# Nanobody swaps at the interface with an MTTase N-terminal domain

The starting design is a 119-residue nanobody that lays its CDR3 loop along a strand of the target, the MTTase N-terminal domain of tRNA-2-methylthio-N(6)-dimethylallyladenosine synthase from Rhodopseudomonas palustris. All structures and binding changes here are computed, and none is confirmed by measurement.

Target sequence: RKLHIKSFGCQMNVYDAQRMVDALAPEGFVETANADEADLVILNTCHIREKASEKVYSELGRLRVAKDEAALQGRRMNIAVAGCVAQAEGAEIIRRQPAVDVVVGPQSYHHLPQLLAEAAR

Starting design: EVQLVESGGGLVQPGGSLTLSCAASGFTIKYLDLAWYRQAPGKKRELVAGIDDGVITEYMDSVKGRFTISRDNAKNSVYLQMNSLRAEDTAVYYCAAIDERDGVVIPYWGQGTLVTVSS

Folding the sequences together gives this model.
Amino acid sequence: RKLHIKSFGCQMNVYDAQRMVDALAPEGFVETANADEADLVILNTCHIREKASEKVYSELGRLRVAKDEAALQGRRMNIAVAGCVAQAEGAEIIRRQPAVDVVVGPQSYHHLPQLLAEAAR
Amino acid sequence: EVQLVESGGGLVQPGGSLTLSCAASGFTIKYLDLAWYRQAPGKKRELVAGIDDGVITEYMDSVKGRFTISRDNAKNSVYLQMNSLRAEDTAVYYCAAIDERDGVVIPYWGQGTLVTVSS
């Protein structure tokens, strides 16, 4: 299974991205640089400035289009939002962008395999 | 198995009324936020109405005064009463339950029910 992580801005994002890769490796996820071939795209966010939050929602719009295109080809692409914006905004992310399958705060990355399994039901 | 199943969609003339129902199974809705979304052809899915775990409701501007969301926790169900329907209300309507706990948010979706408003 292929995983693509897109990270926004913050220096700590590198460490959080590696933690998520490590948590998902036992489930058979291998990182890819190409979002178009990913079965899971994680938007790894940092919420330092207001413009950073709006860039997240703009990117989610692009990911919704990619998810729709994958579905036309018979593939399911899951979208997760992680990091500071996930922690700060919570359920509002899904209200604004219903294409998002799971939102996970930094303290909950160890739950990712279970959460993704439940989202796929 | 966790499921949301919508019903009550159909064809209706402008000015008419429909009641949508959504039954949950495999989980209780009692403590969850519930919502109806809709998606018209060529458009993205949009929030129509929401209700929290109590009595607080929200509505998109174009349906205020015409649509009413309600919940019945004893029947594990959520409803959308749609009155004074217009052609622009034509869409597939989706029931959603949003589970937010322990720093995690997961939506549960129904399969959708089609509402067509046409002369």
């Amino acid at each position: 299974r292929k995983l693509h992580i897109k990270s926004f801005g913050c220096q700590m994002n590198v460490y959080d991205a590696q933690r998520m890769v490590d948590a998902l490796a036992p489930e058979g996820f291998v990182e890819t640089a190409n979002a178009d071939e990913a079965d899971l795209v994680i938007l790894n966010t940092c919420h330092i400035r207001e413009k950073a939050s709006e860039k997240v929602y703009s990117e989610l719009g692009r990911l919704r289009v990619a998810k729709d295109e994958a579905a036309l080809q018979g593939r399911r692409m899951n979208i997760a939002v992680a990091g500071c914006v996930a922690q700060a905004e919570g359920a509002e992310i899904i209200r604004r962008q219903p294409a998002v399958d799971v939102v996970v705060g930094p303290q909950s990355y160890h739950h990712l395999p279970q959460l993704l399994a439940e989202a796929a039901r | 198995e966790v499921q949301l199943v919508e019903s009550g969609g159909g064809l209706v003339q402008p000015g008419g009324s429909l009641t949508l129902s959504c039954a949950a199974s495999g989980f209780t809705i009692k403590y969850l936020d519930l919502a109806w979304y809709r998606q018209a052809p060529g458009k993205k899915r949009e929030l129509v109405a929401g209700i929290d775990d109590g009595v607080i409701t929200e509505y998109m501007d174009s349906v205020k005064g015409r649509f009413t969301i309600s919940r019945d926790n004893a029947k594990n169900s959520v409803y959308l009463q749609m009155n004074s329907l217009r052609a622009e209300d034509t869409a597939v309507y989706y029931c959603a339950a949003i589970d937010e706990r322990d720093g995690v948010v997961i939506p549960y979706w129904g399969q959708g029910t089609l509402v067509t408003v046409s002369s």

Numbering is sequential along each chain, not by an antibody scheme. Residues belong to the binder unless marked as the target's.

G103 and V105 form backbone hydrogen bonds with target G105 and V103, respectively. V105 also nestles against target G90, A91 and I94, while V104 and I106 lean on target L115, and P107 meets target I94 and D101. From the framework, Y37, R45 and W109 gather around target P98.

## Variant 1

The swaps are D to E at position 33 and G to Q at position 103, and their predicted effect on binding is neutral. In CDR1, D33 only grazes target R95, whereas the longer glutamate forms a salt bridge with it. Q103 keeps its backbone bond, reaches target Q87 and hydrogen-bonds to target Q107. These additions bring no net gain, so the starting design stays.

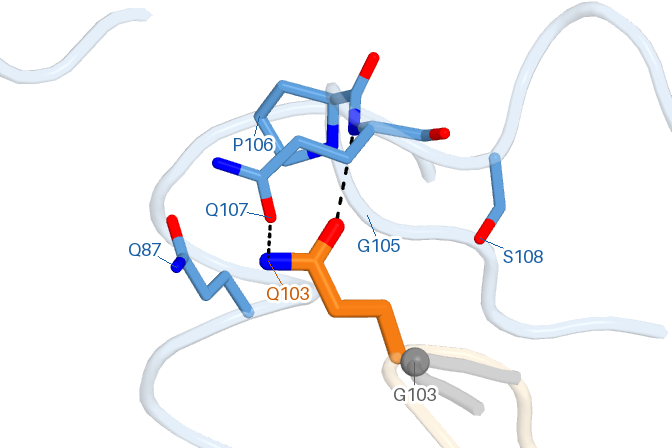
G to Q at position 103, with the old side chain gray, the new one orange and target residues, including Q87, G105 and Q107, blue. Only one of the repeated predictions is pictured each time, with dashes for its possible hydrogen bonds; only those that persist from model to model count as bonds in the text.

## Variant 2

In a phrase, the prediction for V to Y at position 105 with P to Y at position 107 is far worse. Both original residues fit against target I94, and with the tyrosines the binder cannot be placed reliably. Two large rings may disrupt that fit, or the loop may miss proline's rigidity.

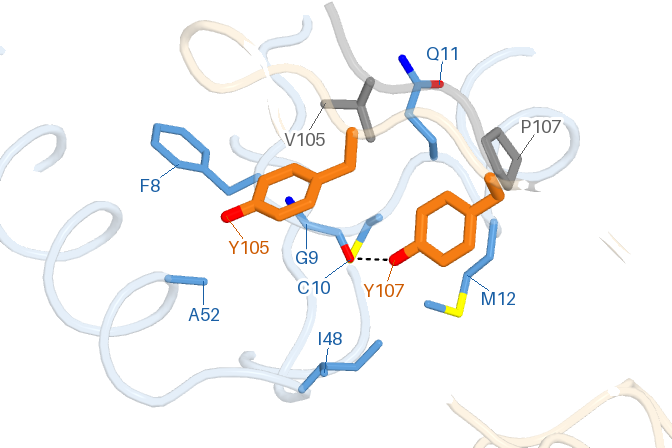
V to Y at position 105 and P to Y at position 107 near target F8, M12 and I48, with the old binder overlaid on the new pose.

## Variant 3

With D to T at position 33 and V to A at position 105 included, the binder is expected to outbind the starting design by a wide margin. T33 makes no lasting contact. A105 gives up target G90 and I94 but keeps target A91 and the backbone bond. I98 now settles onto target A91 and I94, and Y37 hydrogen-bonds to the backbone of target R95. Removing valine's branch may make room for I98. Both swaps are carried forward.

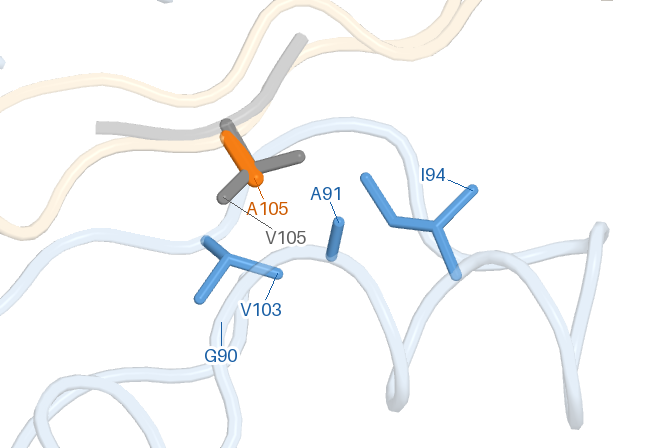
V to A at position 105 beside target G90, A91, I94 and V103.

## Variant 4

The binder is changed by Y to G at position 31, L to D at position 32 and G to R at position 54. What follows is a large predicted enhancement of binding. None of these CDR1 and CDR2 positions holds a steady contact before or after, so the contacts do not explain the gain. All three swaps join the best design so far.

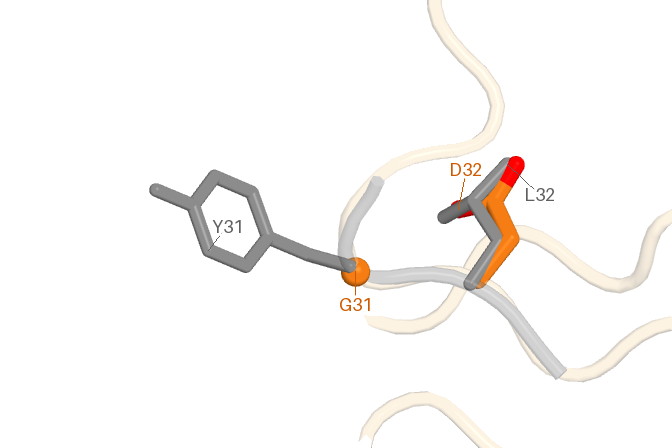
Y to G at position 31 and L to D at position 32, with no target residue near enough to draw.

## Variant 5

The variant with E to Q at position 58 and I to W at position 98 is modelled as a far weaker binder than the best design so far. E58, in CDR2, forms a salt bridge with target R95, and I98, in CDR3, rests on target A91, I94 and R95. Afterwards the pose is uncertain. Glutamine lacks the charge and tryptophan may crowd the helix, so either could be responsible.

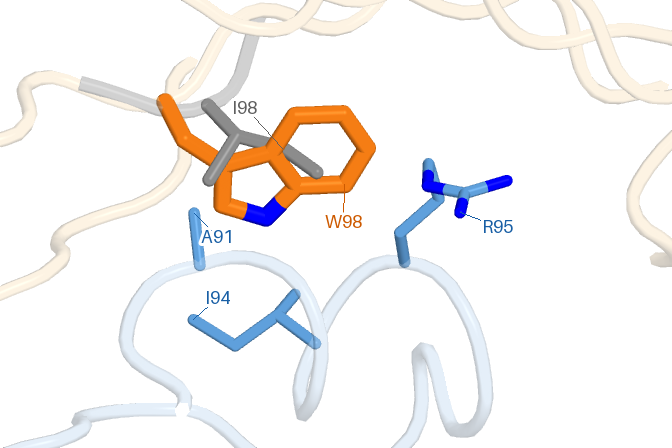
I to W at position 98 with target A91, I94 and R95.

## Variant 6

The swaps are G to Y at position 31 and A to V at position 105, and their computed effect on binding is unfavorable. Position 31 stays off the interface. Valine regains target G90 and I94, but E100 loses its hold on target G90 and A91, including a hydrogen bond. The branched side chain may make its contacts at the expense of the surrounding loop.

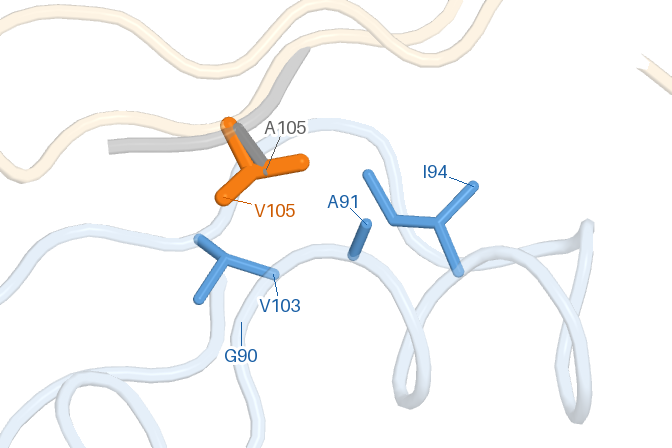
A to V at position 105 among target G90, A91, I94 and V103.

## Variant 7

In a word, the prediction for K to R at position 30 with G to Y at position 31 is neutral. Neither CDR1 position engages the target steadily in either form, and neither swap is kept. Since Y31 is tolerated here, valine is the likelier cause of the loss in variant 6.

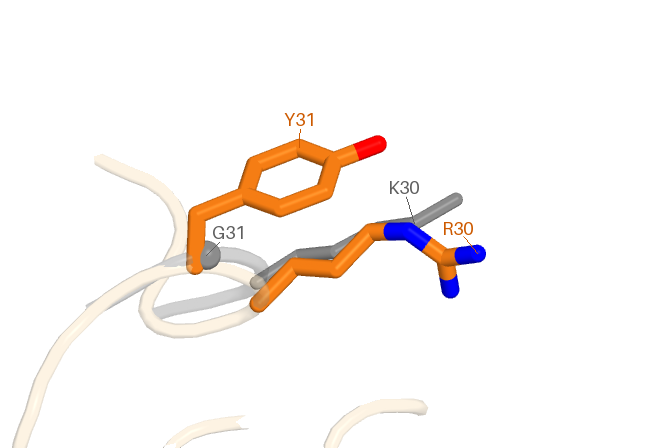
K to R at position 30 and G to Y at position 31, with no target residue within drawing range.

## Variant 8

With I to L at position 98, G to N at position 103 and V to Y at position 104, the binder is expected to fall far short of the best design so far. The old residues supply packing around target I94, backbone pairing with target G105 and contact with target L115. No dependable pose remains, and the blame cannot be divided among the swaps.

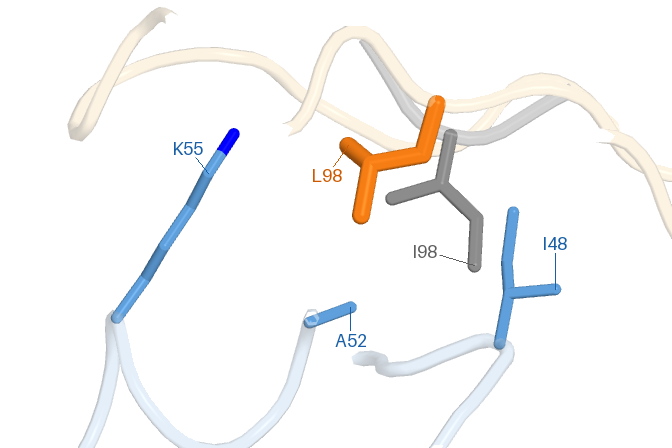
I to L at position 98 near target I48, A52 and K55, with the old binder superposed on the new pose.

## Variant 9

The binder is changed by D to E at position 99 and A to V at position 105, and predicted binding is impaired. Neither acid at position 99 has a steady partner. Valine again picks up target G90 and I94 while E100 lets go of target G90 and A91. This echo of variant 6 strengthens the case against valine.

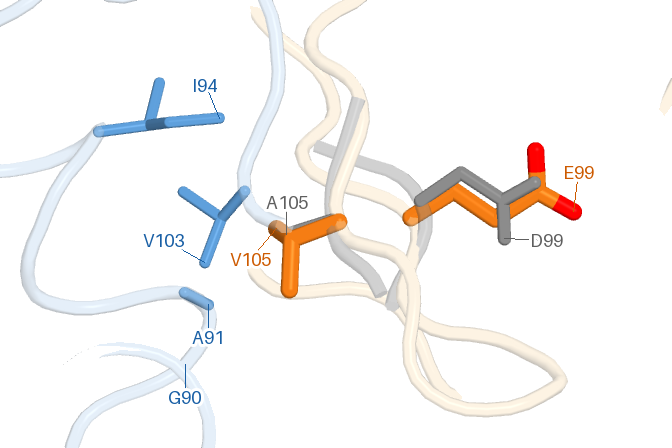
A to V at position 105 and D to E at position 99 with target G90, A91, I94 and V103.

## Variant 10

The variant with D to F at position 32, R to G at position 54 and A to V at position 105 is predicted to be a far weaker binder. Positions 32 and 54 still lack steady contacts. Valine recovers its old partners, and this time I98 comes away from target A91, I94 and R95. The drop exceeds those in variants 6 and 9, suggesting that D32, R54 or both help indirectly.

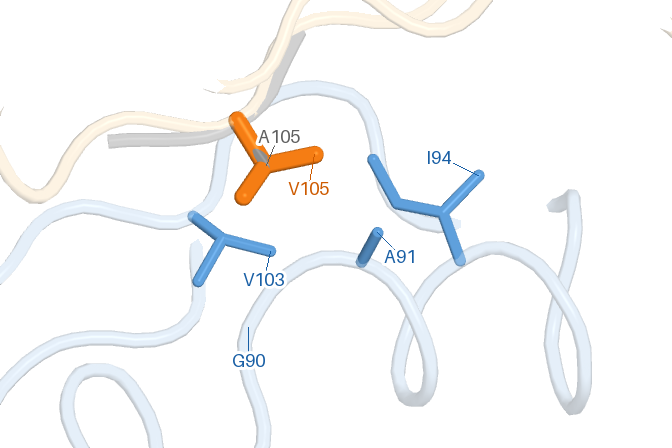
A to V at position 105 next to target G90, A91, I94 and V103.

## Variant 11

The swaps are D to S at position 102 and I to F at position 106, and their modelled effect on binding is strongly unfavorable. D102 only brushes target S108, while I106 lies against target L115 and E118. The variant has no trustworthy placement. A rigid ring may fit that helix poorly, though losing the aspartate could also matter.

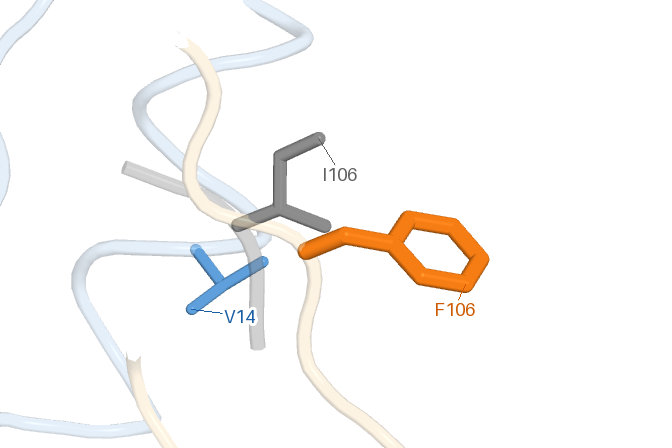
I to F at position 106 near target V14, with the old binder overlaid on the new pose.

## Variant 12

Summed up, I to V at position 98 with P to W at position 107 is predicted to be much worse. I98 and P107 both touch target I94, and without them the pose is unresolved. Valine may be too short to cover this hydrophobic patch, and tryptophan too bulky for proline's place.

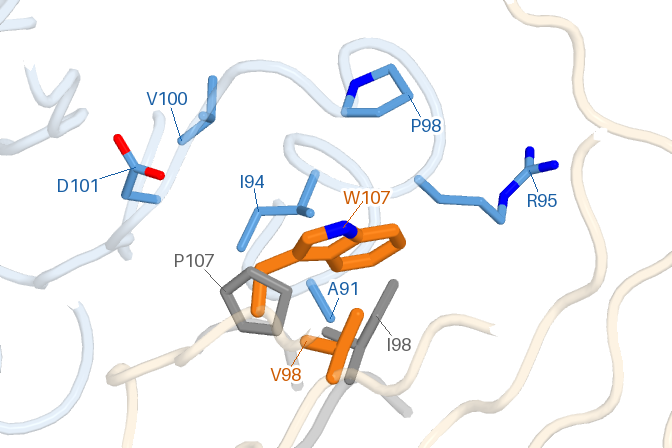
P to W at position 107 and I to V at position 98 with target A91, I94, R95, P98 and D101.

## Variant 13

With I to K at position 98 and I to H at position 106 included, the binder is expected to bind far less well than the best design so far. The isoleucines cover the helices bearing target I94 and L115, and their replacements yield no clear binding mode. Burying charged or polar groups there is probably costly.

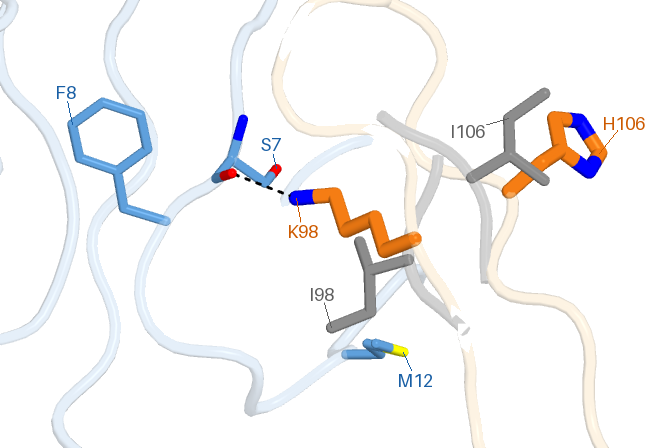
I to K at position 98 and I to H at position 106 near target S7, F8 and M12, with the old binder superposed on the new pose.

## Variant 14

The binder is changed by P to H at position 107 and Y to K at position 108. A large predicted impairment follows. H107 keeps proline's partners and adds hydrogen bonds to the backbone of target P98 and D101. K108 forms a salt bridge with target E118, where tyrosine made a hydrogen bond. However, Y37 loses its bond to target R95 and L47 its packing there, so the local gains may come with a poorer seat for the framework.

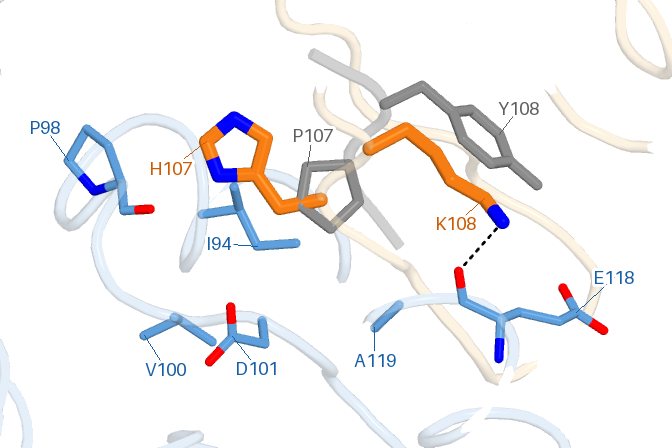
P to H at position 107 and Y to K at position 108 with target I94, P98, D101 and E118.

## Variant 15

The variant with A to M at position 105 and Y to N at position 108 is computed to be a much weaker binder. A105 sits on target A91 and V103, and Y108 hydrogen-bonds to target E118. The new pose is too uncertain to interpret. Asparagine may not reach that glutamate, but methionine's share is unknown.

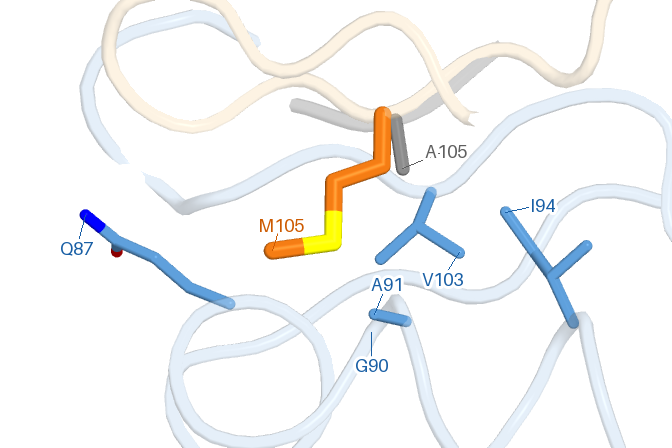
A to M at position 105 with target Q87, G90, A91, I94 and V103.

## Variant 16

The swaps are D to N at position 102 and G to N at position 103, and their predicted effect on binding is unfavorable. Position 102 still only skims target S108. N103 keeps the backbone pairing and adds hydrogen bonds to target G105 and Q107, but E100 slips off target G90 and I106 off target E118. The new bonds may not repay the loss of glycine's flexibility or aspartate's charge.

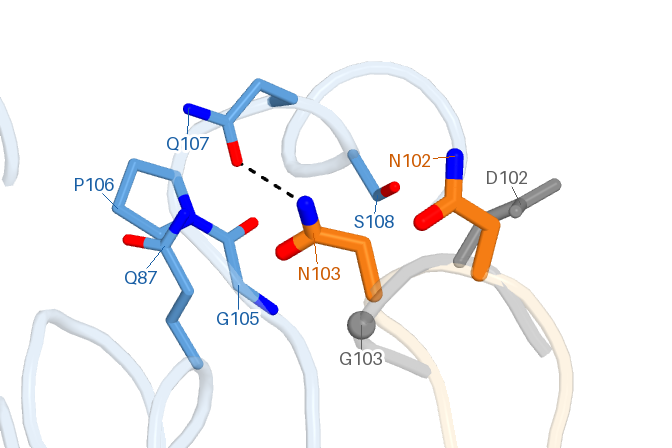
G to N at position 103 and D to N at position 102 with target G105, Q107 and S108.

## Variant 17

In brief, the prediction for V to S at position 104 with A to W at position 105 is slightly better. S104 still touches target L115. W105 retains alanine's contacts and adds target G90, while E100 releases target G90 and A91, and R101 gains a salt bridge with target E118. Neither bulk at position 105 nor the loss of E100's contacts therefore seems enough to explain valine's results. Both swaps are carried forward.

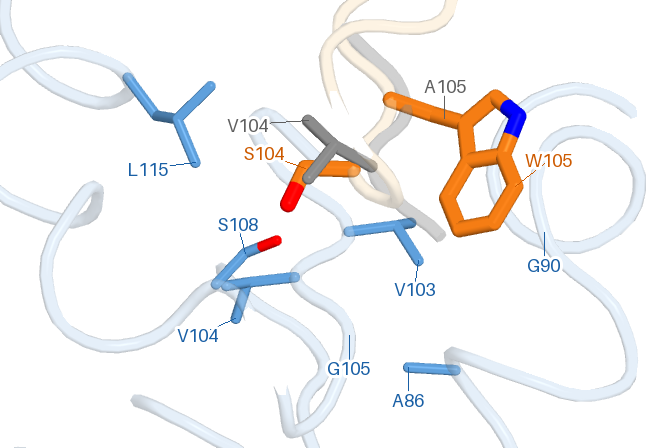
A to W at position 105 and V to S at position 104 with target A86, G90, V103 and L115.

## Variant 18

With D to K at position 99 and W to A at position 105, the binder is expected to track the best design so far closely. Position 99 still has no steady partner. Alanine gives up target G90, and E100 returns to target G90 and A91. The two arrangements appear roughly interchangeable, and neither swap is kept.

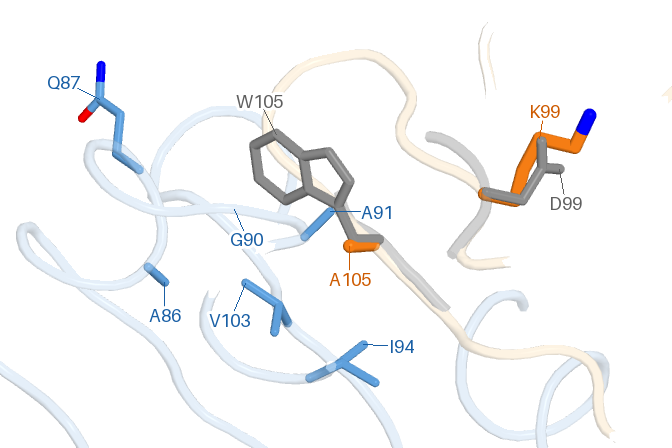
W to A at position 105 and D to K at position 99 with target G90, A91, I94 and V103.

## Variant 19

The binder is changed by E to A at position 58 and G to S at position 103, and predicted binding falls sharply. Alanine cannot replace the salt bridge to target R95, and serine adds a side chain where glycine pairs with target G105. No reliable pose emerges. Position 103 accepts glutamine in variant 1, so the missing acid is the likelier cause.

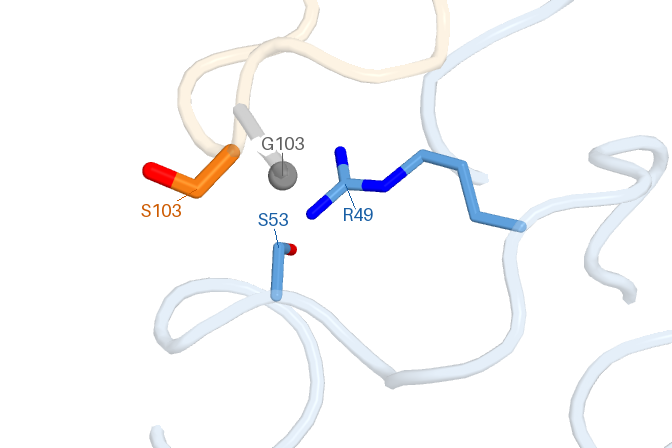
G to S at position 103 near target R49 and S53, with the old binder overlaid on the new pose.

## The final design

The overall best is variant 17, predicted to bind far better than the start, with a confidently modelled interface. It carries G31, D32, T33, R54, S104 and W105.

Final sequence: EVQLVESGGGLVQPGGSLTLSCAASGFTIKGDTLAWYRQAPGKKRELVAGIDDRVITEYMDSVKGRFTISRDNAKNSVYLQMNSLRAEDTAVYYCAAIDERDGSWIPYWGQGTLVTVSS

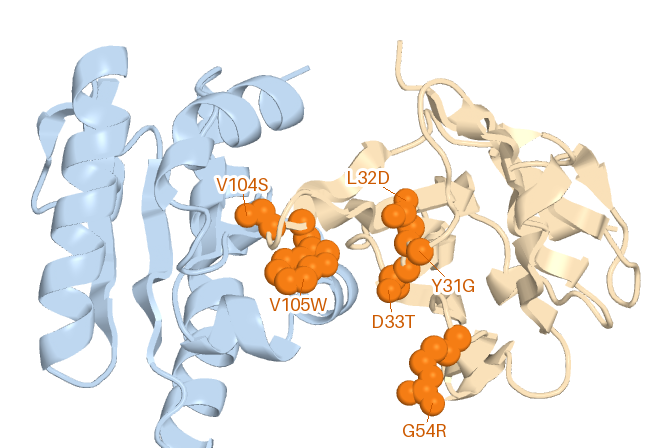
The whole final complex, with the target pale blue, the binder pale orange and side chains that differ from the start as orange spheres.

## What this target wants

The predictions favor a CDR3 whose backbone pairs with the target at positions 103 and 105, flanked by hydrophobic I98, I106 and P107. Glycine suits position 103, where extra hydrogen bonds bring no evident benefit, and serine or valine serves at 104. Position 105 does well with alanine or tryptophan and less well with valine, perhaps because valine branches close to the backbone.

Around this core, they favor an acid at position 58 for target R95, R101 and Y108 for target E118, and framework Y37, L47 and W109 against target R95 and P98. G31, D32 and R54 help as a group without steady contacts, although the glycine appears dispensable.

The predictions argue against removing the charge at position 58, replacing I98, or putting aromatic rings at positions 106 and 107. Each of those swaps comes alongside others, so their individual costs remain inferences.